# An antibody Fv against a MoaD/ThiS family protein

The starting design was an antibody Fv, modelled with both chains resting on a MoaD/ThiS family protein from Thermoprotei, across a short helix and the neighbouring strands and loops. None of these binders was made or assayed; all structures and outcomes were predictions.

Target sequence: MNNFIKIKVRYLGSLSIEITSEEEYTFDQEISLRDLLKKLLERHEKLERVISSKGDLKPGYMMFINEIDYQLIGLDYVFKESSEIVIMPISHGGDI

Starting design: VH: QVQLQESGPGLVKPSETLSLTCSISGVSVSRYALSWIRQSPGKGLEWIGYITRSETTYYNPSLKSRLTISVDTSKNQFSLKITSVTAADTAVYYCASYYYVNNKLYVYWGQGTPVTVSS VL: EIVLTQSPATLSVSPGGRASLSCRASQSNVRSFSWYQQKPGQAPRLVIYGSSRLATDISPRFSGSRSGTDFNLTISRMQSGDFAVYFCQQLYSNVFTFGQGTKLEIK

Modelled complex:
Amino acid sequence: MNNFIKIKVRYLGSLSIEITSEEEYTFDQEISLRDLLKKLLERHEKLERVISSKGDLKPGYMMFINEIDYQLIGLDYVFKESSEIVIMPISHGGDI
Amino acid sequence: QVQLQESGPGLVKPSETLSLTCSISGVSVSRYALSWIRQSPGKGLEWIGYITRSETTYYNPSLKSRLTISVDTSKNQFSLKITSVTAADTAVYYCASYYYVNNKLYVYWGQGTPVTVSS
Amino acid sequence: EIVLTQSPATLSVSPGGRASLSCRASQSNVRSFSWYQQKPGQAPRLVIYGSSRLATDISPRFSGSRSGTDFNLTISRMQSGDFAVYFCQQLYSNVFTFGQGTKLEIK
């Protein structure tokens, strides 16, 4: 029962103001990237312009899992260890 | 033990269509995203496009109007077509696949296949 | 569009020495950044991804870093197998871009 997966979600650019700058989720079992995105949408209704009801990213936004573009990873990826997710609008500059 | 192999004609006439395939062995294509990249002395490495695990395609904007990238899961193959080729399309063509597991990214490249566009 | 400018074009280093290669992005929004090594007659090979993460089977003598729009690859204690051409690569807005390469040769 102590094998929790922690996923930190950072929102950059306008999303940091509209949603929050960051948040953390803890799971006691495995979760897919698709299901994580659905949970973000459940928690933040303002994310409906960013995340589809099917758990995919809408056009105009980028997402990185441990600094890797999610498109190279795939939505059916199952998190096996604690990770960091960054979500940002395409027009946003870097976090520095 | 993932292995990629490009195949297709080495010589293509101007204005015709370049067609290449990339075969993957050792794993199913459905678990991988894949890029096509080409390399020439004049342009260095040039990304052509990629196809995601969900079969969504993204193309280099400078080539987009001439490109088709597709996957055939039953043959475990990816395909590239470039229409209306010119001498500028002469290059070594690579496929590269991406696999993320245990917080590590693996990138596998084929050995490359040279293509010459010549009249 | 994002341009990656590599410098120097050629770098001469003695065996056992230290190499420092630079790649500068034209925009600050680059977040997915990699380095590839290519030897003559071979396909490129991933060395660094995520700006600083070491690829599988790559010696920890390789190190990547980011400062703003500047991305650096450092190789310590150069070995014969490290002399190659190095390309930086980024992914932004579903478009990959490569730098023009830095040739790392024996001094």

Binder residues carry H: or L: for the heavy or light chain, numbered sequentially along each; unprefixed residues belong to the target.

On the helix, L72 lay among H:A33, H:Y98, L:L91 and L:F96, while Q71 met CDR-H2. H:Y100 covered I68, I73 and Y77, and the light chain reached M62, F64 and I90. Each trial modified the best design so far, the working design, and its replacements were kept only if it ranked better.

## Trial 1: H:K104R, L:R31Y, L:S32D

With H:K104R, L:R31Y and L:S32D, predicted affinity decreased sharply. H:K104 had made no lasting contact, but both light-chain residues had leaned on F64. No reliable pose emerged, though an aspartate may have been unwelcome near the acidic E67 and D69.

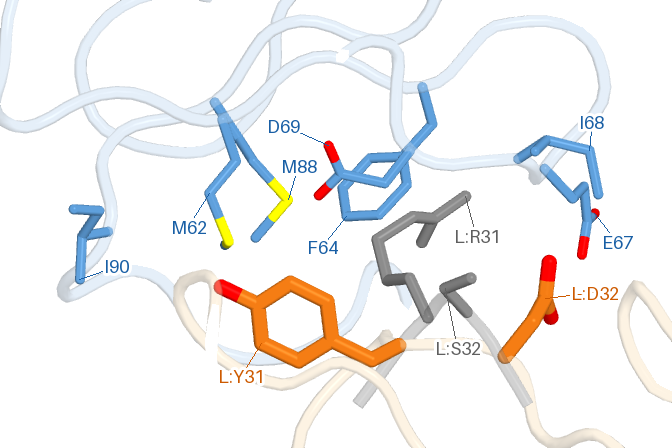
L:R31Y and L:S32D overlaid on the earlier pose near F64, E67 and D69, with old side chains gray, new ones orange and target residues blue. Dashes in these pictures mark polar contacts in a single prediction; the description keeps to bonds found in a majority of the models.

## Trial 2: H:T52Q, H:Y100V, L:S28L

Combining H:T52Q, H:Y100V and L:S28L left the ranking about level, so none was kept. Valine retained I68 and I73 but gave up tyrosine's contact with Y77 and hydrogen bond to N66. New bonds from H:Q52 to Q71 and L:R31 to E67 may have compensated; L:L28 only grazed I96.

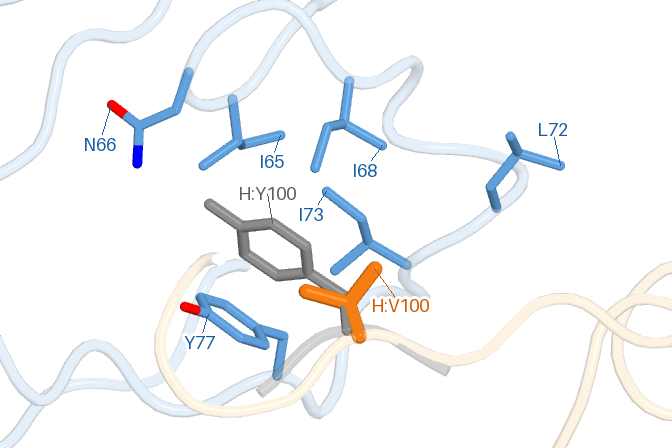
H:Y100V beside N66, I68, I73 and Y77.

## Trial 3: L:L91G, L:Y92N, L:F96D

The CDR-L3 replacements L:L91G, L:Y92N and L:F96D ranked far worse. L:L91 and L:F96 had flanked L72, and L:Y92 had covered M62. The variant could not be placed confidently, plausibly because so much hydrophobic surface had gone.

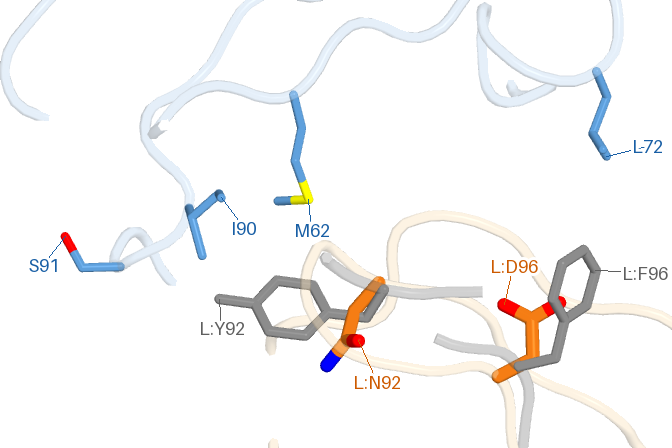
L:F96D and L:Y92N overlaid on the earlier pose near M62 and L72.

## Trial 4: H:Y100H, L:R31L

Pairing H:Y100H with L:R31L greatly decreased predicted affinity and left the pose uncertain. Histidine may have covered I68, I73 and Y77 less well than tyrosine. Leucine removed a positive charge near R10, but any relief was apparently outweighed.

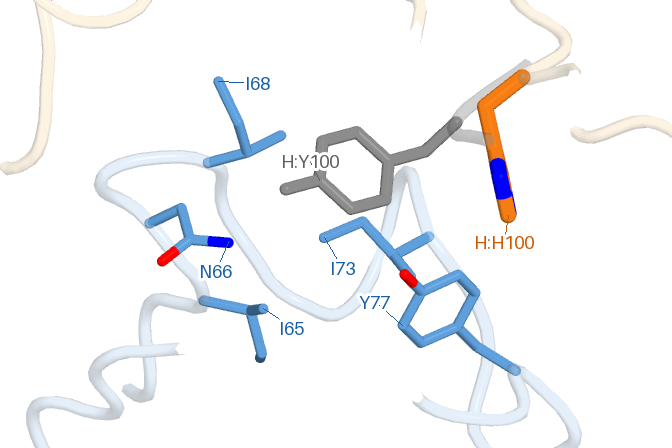
H:Y100H overlaid on the earlier pose near I68, I73 and Y77.

## Trial 5: H:T52E, H:Y98P, H:Y100K

The variant carrying H:T52E, H:Y98P and H:Y100K ranked much worse, without a dependable pose. The original residues had touched Q71, L72 and the I68 patch, respectively. Proline could have distorted CDR-H3, and lysine would have brought charge to a hydrophobic surface.

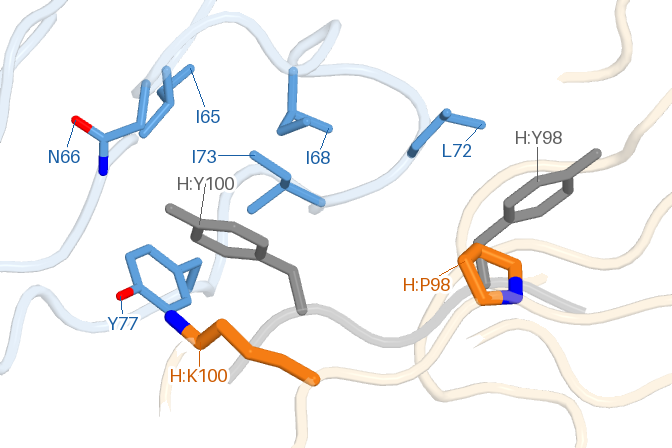
H:Y100K and H:Y98P overlaid on the earlier pose near I68, L72 and I73.

## Trial 6: H:Y50I, H:R53L, H:N102Q

Predicted affinity decreased with H:Y50I, H:R53L and H:N102Q. H:L53 settled against I73, which arginine had only brushed, while H:Q102 made no lasting contact. The pose shifted, and H:I50, H:T52 and H:Y58 no longer held Q71, a likely source of the loss.

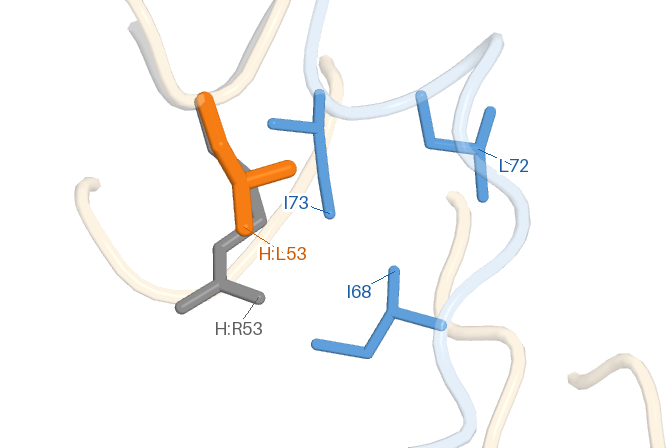
H:R53L near L72 and I73, with the old binder overlaid on the new pose.

## Trial 7: L:N29D, L:R31Y, L:R53N

Together, L:N29D, L:R31Y and L:R53N ranked far worse. L:N29 had skimmed the target's tail, while the arginines had rested on F64 and N66. No trustworthy pose explained the result, although a more negative light chain might have repelled E67.

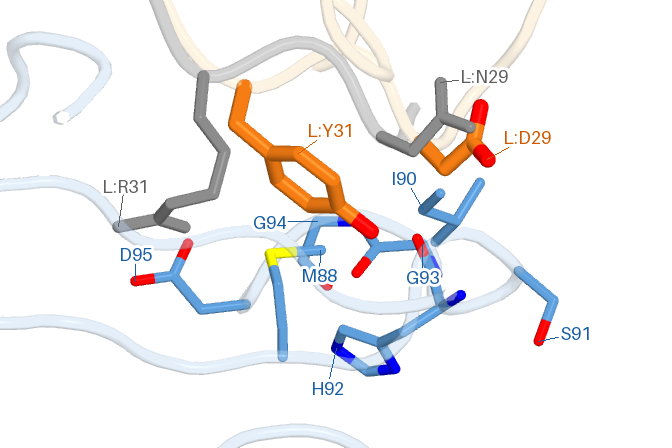
L:R31Y and L:N29D overlaid on the earlier pose near M88, I90 and H92.

## Trial 8: H:Y50S, L:S28H

H:Y50S with L:S28H decreased predicted affinity. L:S28 had had no stable partner, whereas H:Y50 had lain against Q71. Serine was perhaps too small to replace that ring, but the new pose was unresolved.

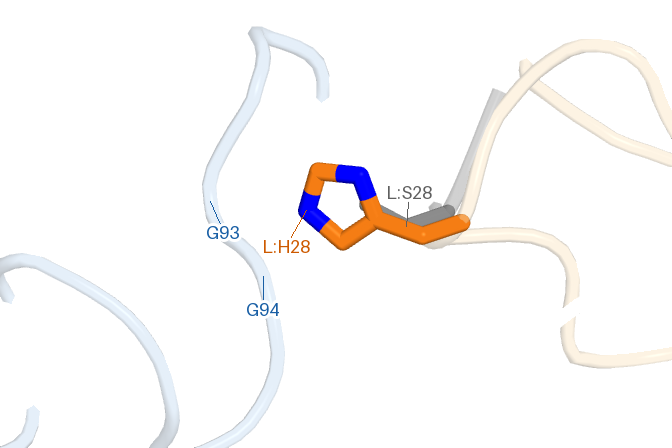
L:S28H near G93 and G94.

## Trial 9: L:R31Y, L:L91I

A steep decrease in predicted affinity followed L:R31Y and L:L91I. The arginine had contacted F64, and the leucine D69 and L72. Without a credible pose, the lost charge and isoleucine's different branching both remained possible causes. The starting Fv was still the working design.

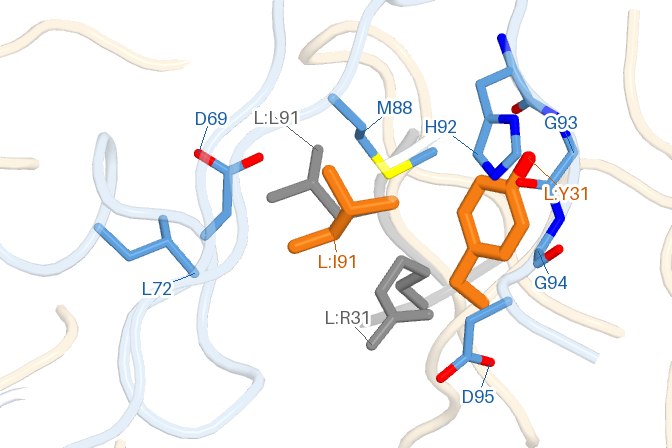
L:R31Y and L:L91I overlaid on the earlier pose near D69, L72 and M88.

## Trial 10: H:Y98H, L:S32T

With H:Y98H and L:S32T, predicted affinity increased sharply, and both entered the working design. Histidine kept tyrosine's contact with L72. Where serine had rested on F64, threonine hydrogen-bonded to the backbone of E67 and D69. L:R31 also gained a salt bridge to E67, though H:Y58 lost its packing against Q71. Firmer anchoring of that target loop probably helped, but neither replacement was tried alone.

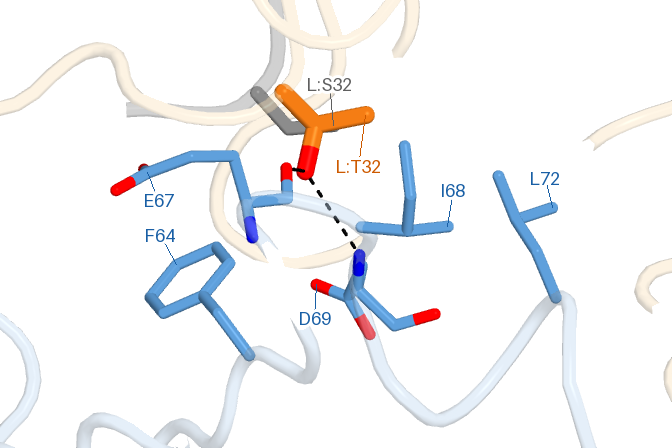
L:S32T beside F64, E67 and D69.

## Trial 11: H:Y58F, H:Y100Q, L:Y92I

H:Y58F, H:Y100Q and L:Y92I ranked far worse than the new working design. The Fv adopted a different pose, lacking the tyrosines' hydrogen bonds to Q71, N66 and the S91 backbone. H:Q100 touched I68 instead of I73 and Y77, and L:I92 left M62, suggesting costs in both polar and hydrophobic contact.

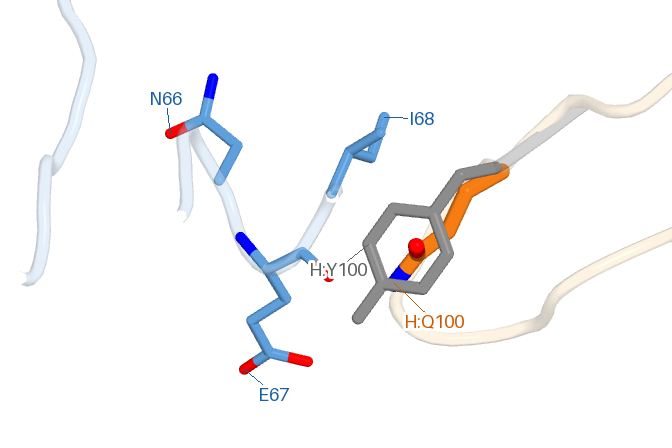
H:Y100Q near N66, E67 and I68, with the old binder overlaid on the new pose.

## Trial 12: H:A33L, H:Y50W, H:R53E

Introducing H:A33L, H:Y50W and H:R53E decreased predicted affinity. Leucine stayed on L72, tryptophan met Q71 instead of L72, and glutamate lost arginine's faint contact with I73 and G74. Although L:R66 gained a salt bridge to E67, H:Y100 and L:R53 released N66. The added bulk may have nudged the Fv, or glutamate may have repelled D76.

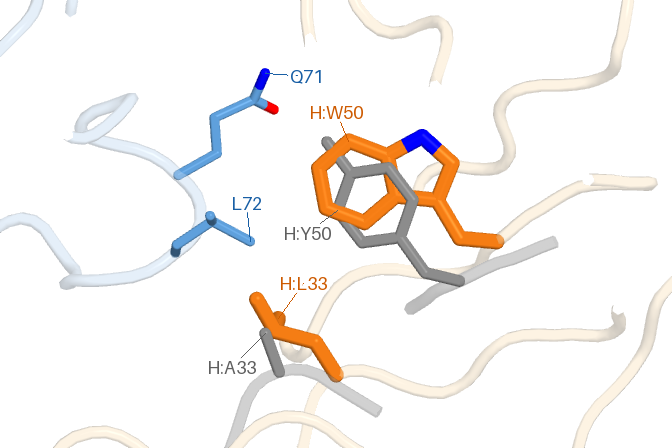
H:A33L and H:Y50W beside Q71 and L72.

## Trial 13: H:N102K, L:S93I, L:N94T

Predicted affinity was essentially unchanged by H:N102K, L:S93I and L:N94T, and the working design stood. H:K102 and L:I93 firmed up glancing contacts with K80 and I90, and the L:I93 backbone bonded to Q71, which L:T94 no longer brushed. Perhaps offsetting this, H:N103 lost packing against E81 and L:Y92 its bond to S91.

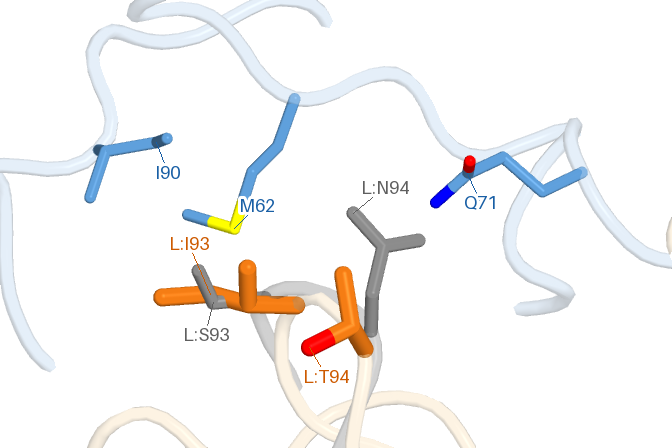
L:S93I and L:N94T near M62, Q71 and I90.

## Trial 14: H:H98Y, L:S93D

The reversion H:H98Y, joined by L:S93D, ranked worse. Tyrosine still met L72, and aspartate lay more fully against I90 than serine had. However, L:T32 lost its bond to the D69 backbone, possibly loosening that loop, and L:Y92 switched its bond from S91 to I90.

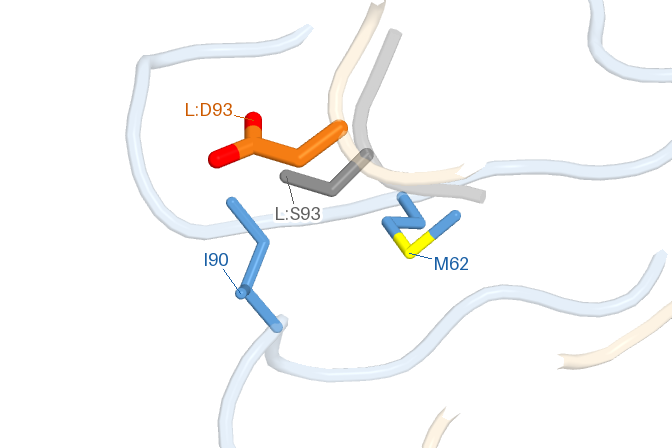
L:S93D beside M62 and I90.

## Trial 15: H:H98Y, H:K104R

Coupling H:H98Y with H:K104R produced a large decrease in predicted affinity. Either ring touched L72, and neither lysine nor arginine steadily engaged the target, so the contacts offered no explanation.

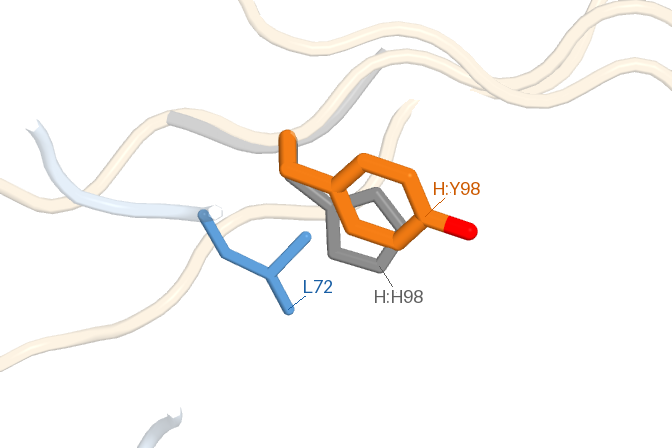
H:H98Y beside L72.

## Trial 16: H:Y32H, L:N29D, L:S93D

The combination of H:Y32H, L:N29D and L:S93D ranked better and became the working design. The aspartates turned marginal contacts into packing against M88 and I90, while H:H32, like its predecessor, had no steady partner. H:R53 gained a salt bridge to D76, although H:Y100 and L:R53 let go of N66. Both aspartates had appeared in losing variants, so the accompanying replacements seemed to matter.

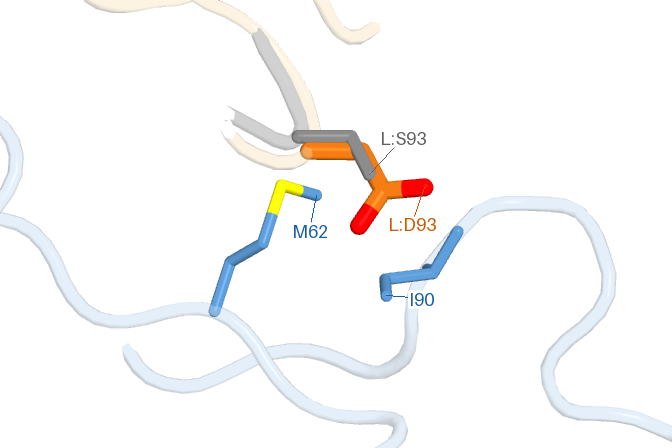
L:S93D near M62 and I90.

## Trial 17: H:R31D, H:H98Y

After H:R31D and H:H98Y, predicted affinity decreased, and neither was kept. Neither H:R31 nor H:D31 held the target, and tyrosine remained on L72. H:R53 lost G74 and its salt bridge to D76, which may have outweighed contacts gained with Q71, N66 and S91.

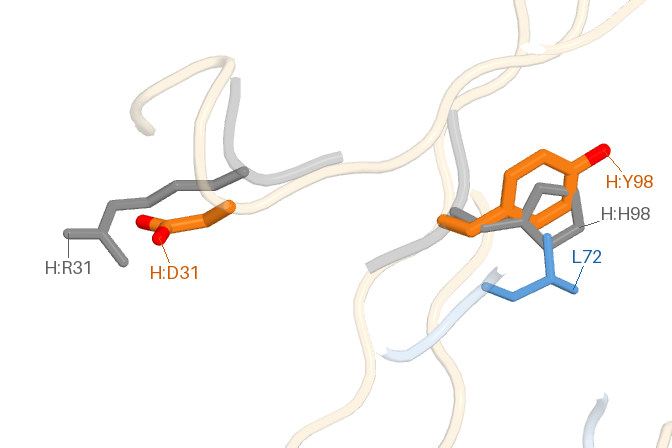
H:H98Y and H:R31D, shown with L72.

## The final design and what the target favored

The best design came from trial 16 and ranked far better than the start, with a confidently predicted interface. It carried H:Y32H, H:Y98H, L:N29D, L:S32T and L:S93D.

Final design: VH: QVQLQESGPGLVKPSETLSLTCSISGVSVSRHALSWIRQSPGKGLEWIGYITRSETTYYNPSLKSRLTISVDTSKNQFSLKITSVTAADTAVYYCASHYYVNNKLYVYWGQGTPVTVSS VL: EIVLTQSPATLSVSPGGRASLSCRASQSDVRTFSWYQQKPGQAPRLVIYGSSRLATDISPRFSGSRSGTDFNLTISRMQSGDFAVYFCQQLYDNVFTFGQGTKLEIK

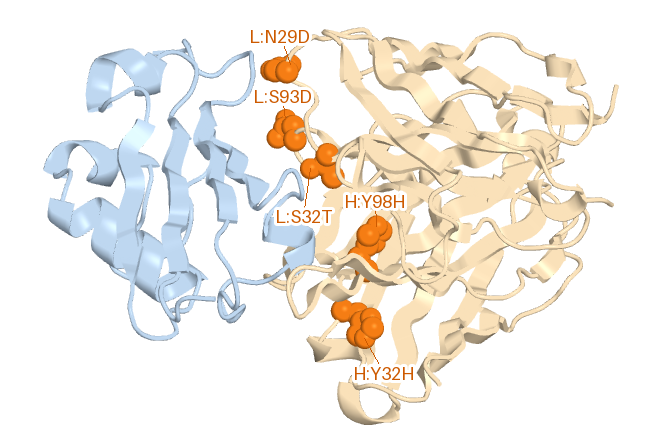
The final complex, with the target pale blue, the binder pale orange and the replaced side chains as orange spheres.

The predictions favored a snug, largely hydrophobic enclosure for L72, built from small H:A33, aliphatic L:L91 and the rings of H:Y50, H:H98 and L:F96. Every variant that returned H:H98 to tyrosine ranked worse, though each had another replacement. The I68, I73 and Y77 patch appeared to prefer a hydrophobic partner such as H:Y100: the valine variant held level, whereas those with histidine, lysine or glutamine fell far behind.

Around this core, the predictions favored polar anchors: the L:T32 hydroxyl on the E67 and D69 backbone, the H:N103 amide at N66 and E81, and the arginines L:R31 and H:R53 opposite E67 and D76. L:Y92 supplied a ring for M62, with short aspartates accepted beside M88 and I90.

The changes to avoid, judged only from combined replacements, were stripping hydrophobic side chains from CDR-L3, shrinking or enlarging H:Y50, and exchanging L:R31 for tyrosine or leucine. That arginine sat near the like-charged R10, yet every variant without it had much lower predicted affinity.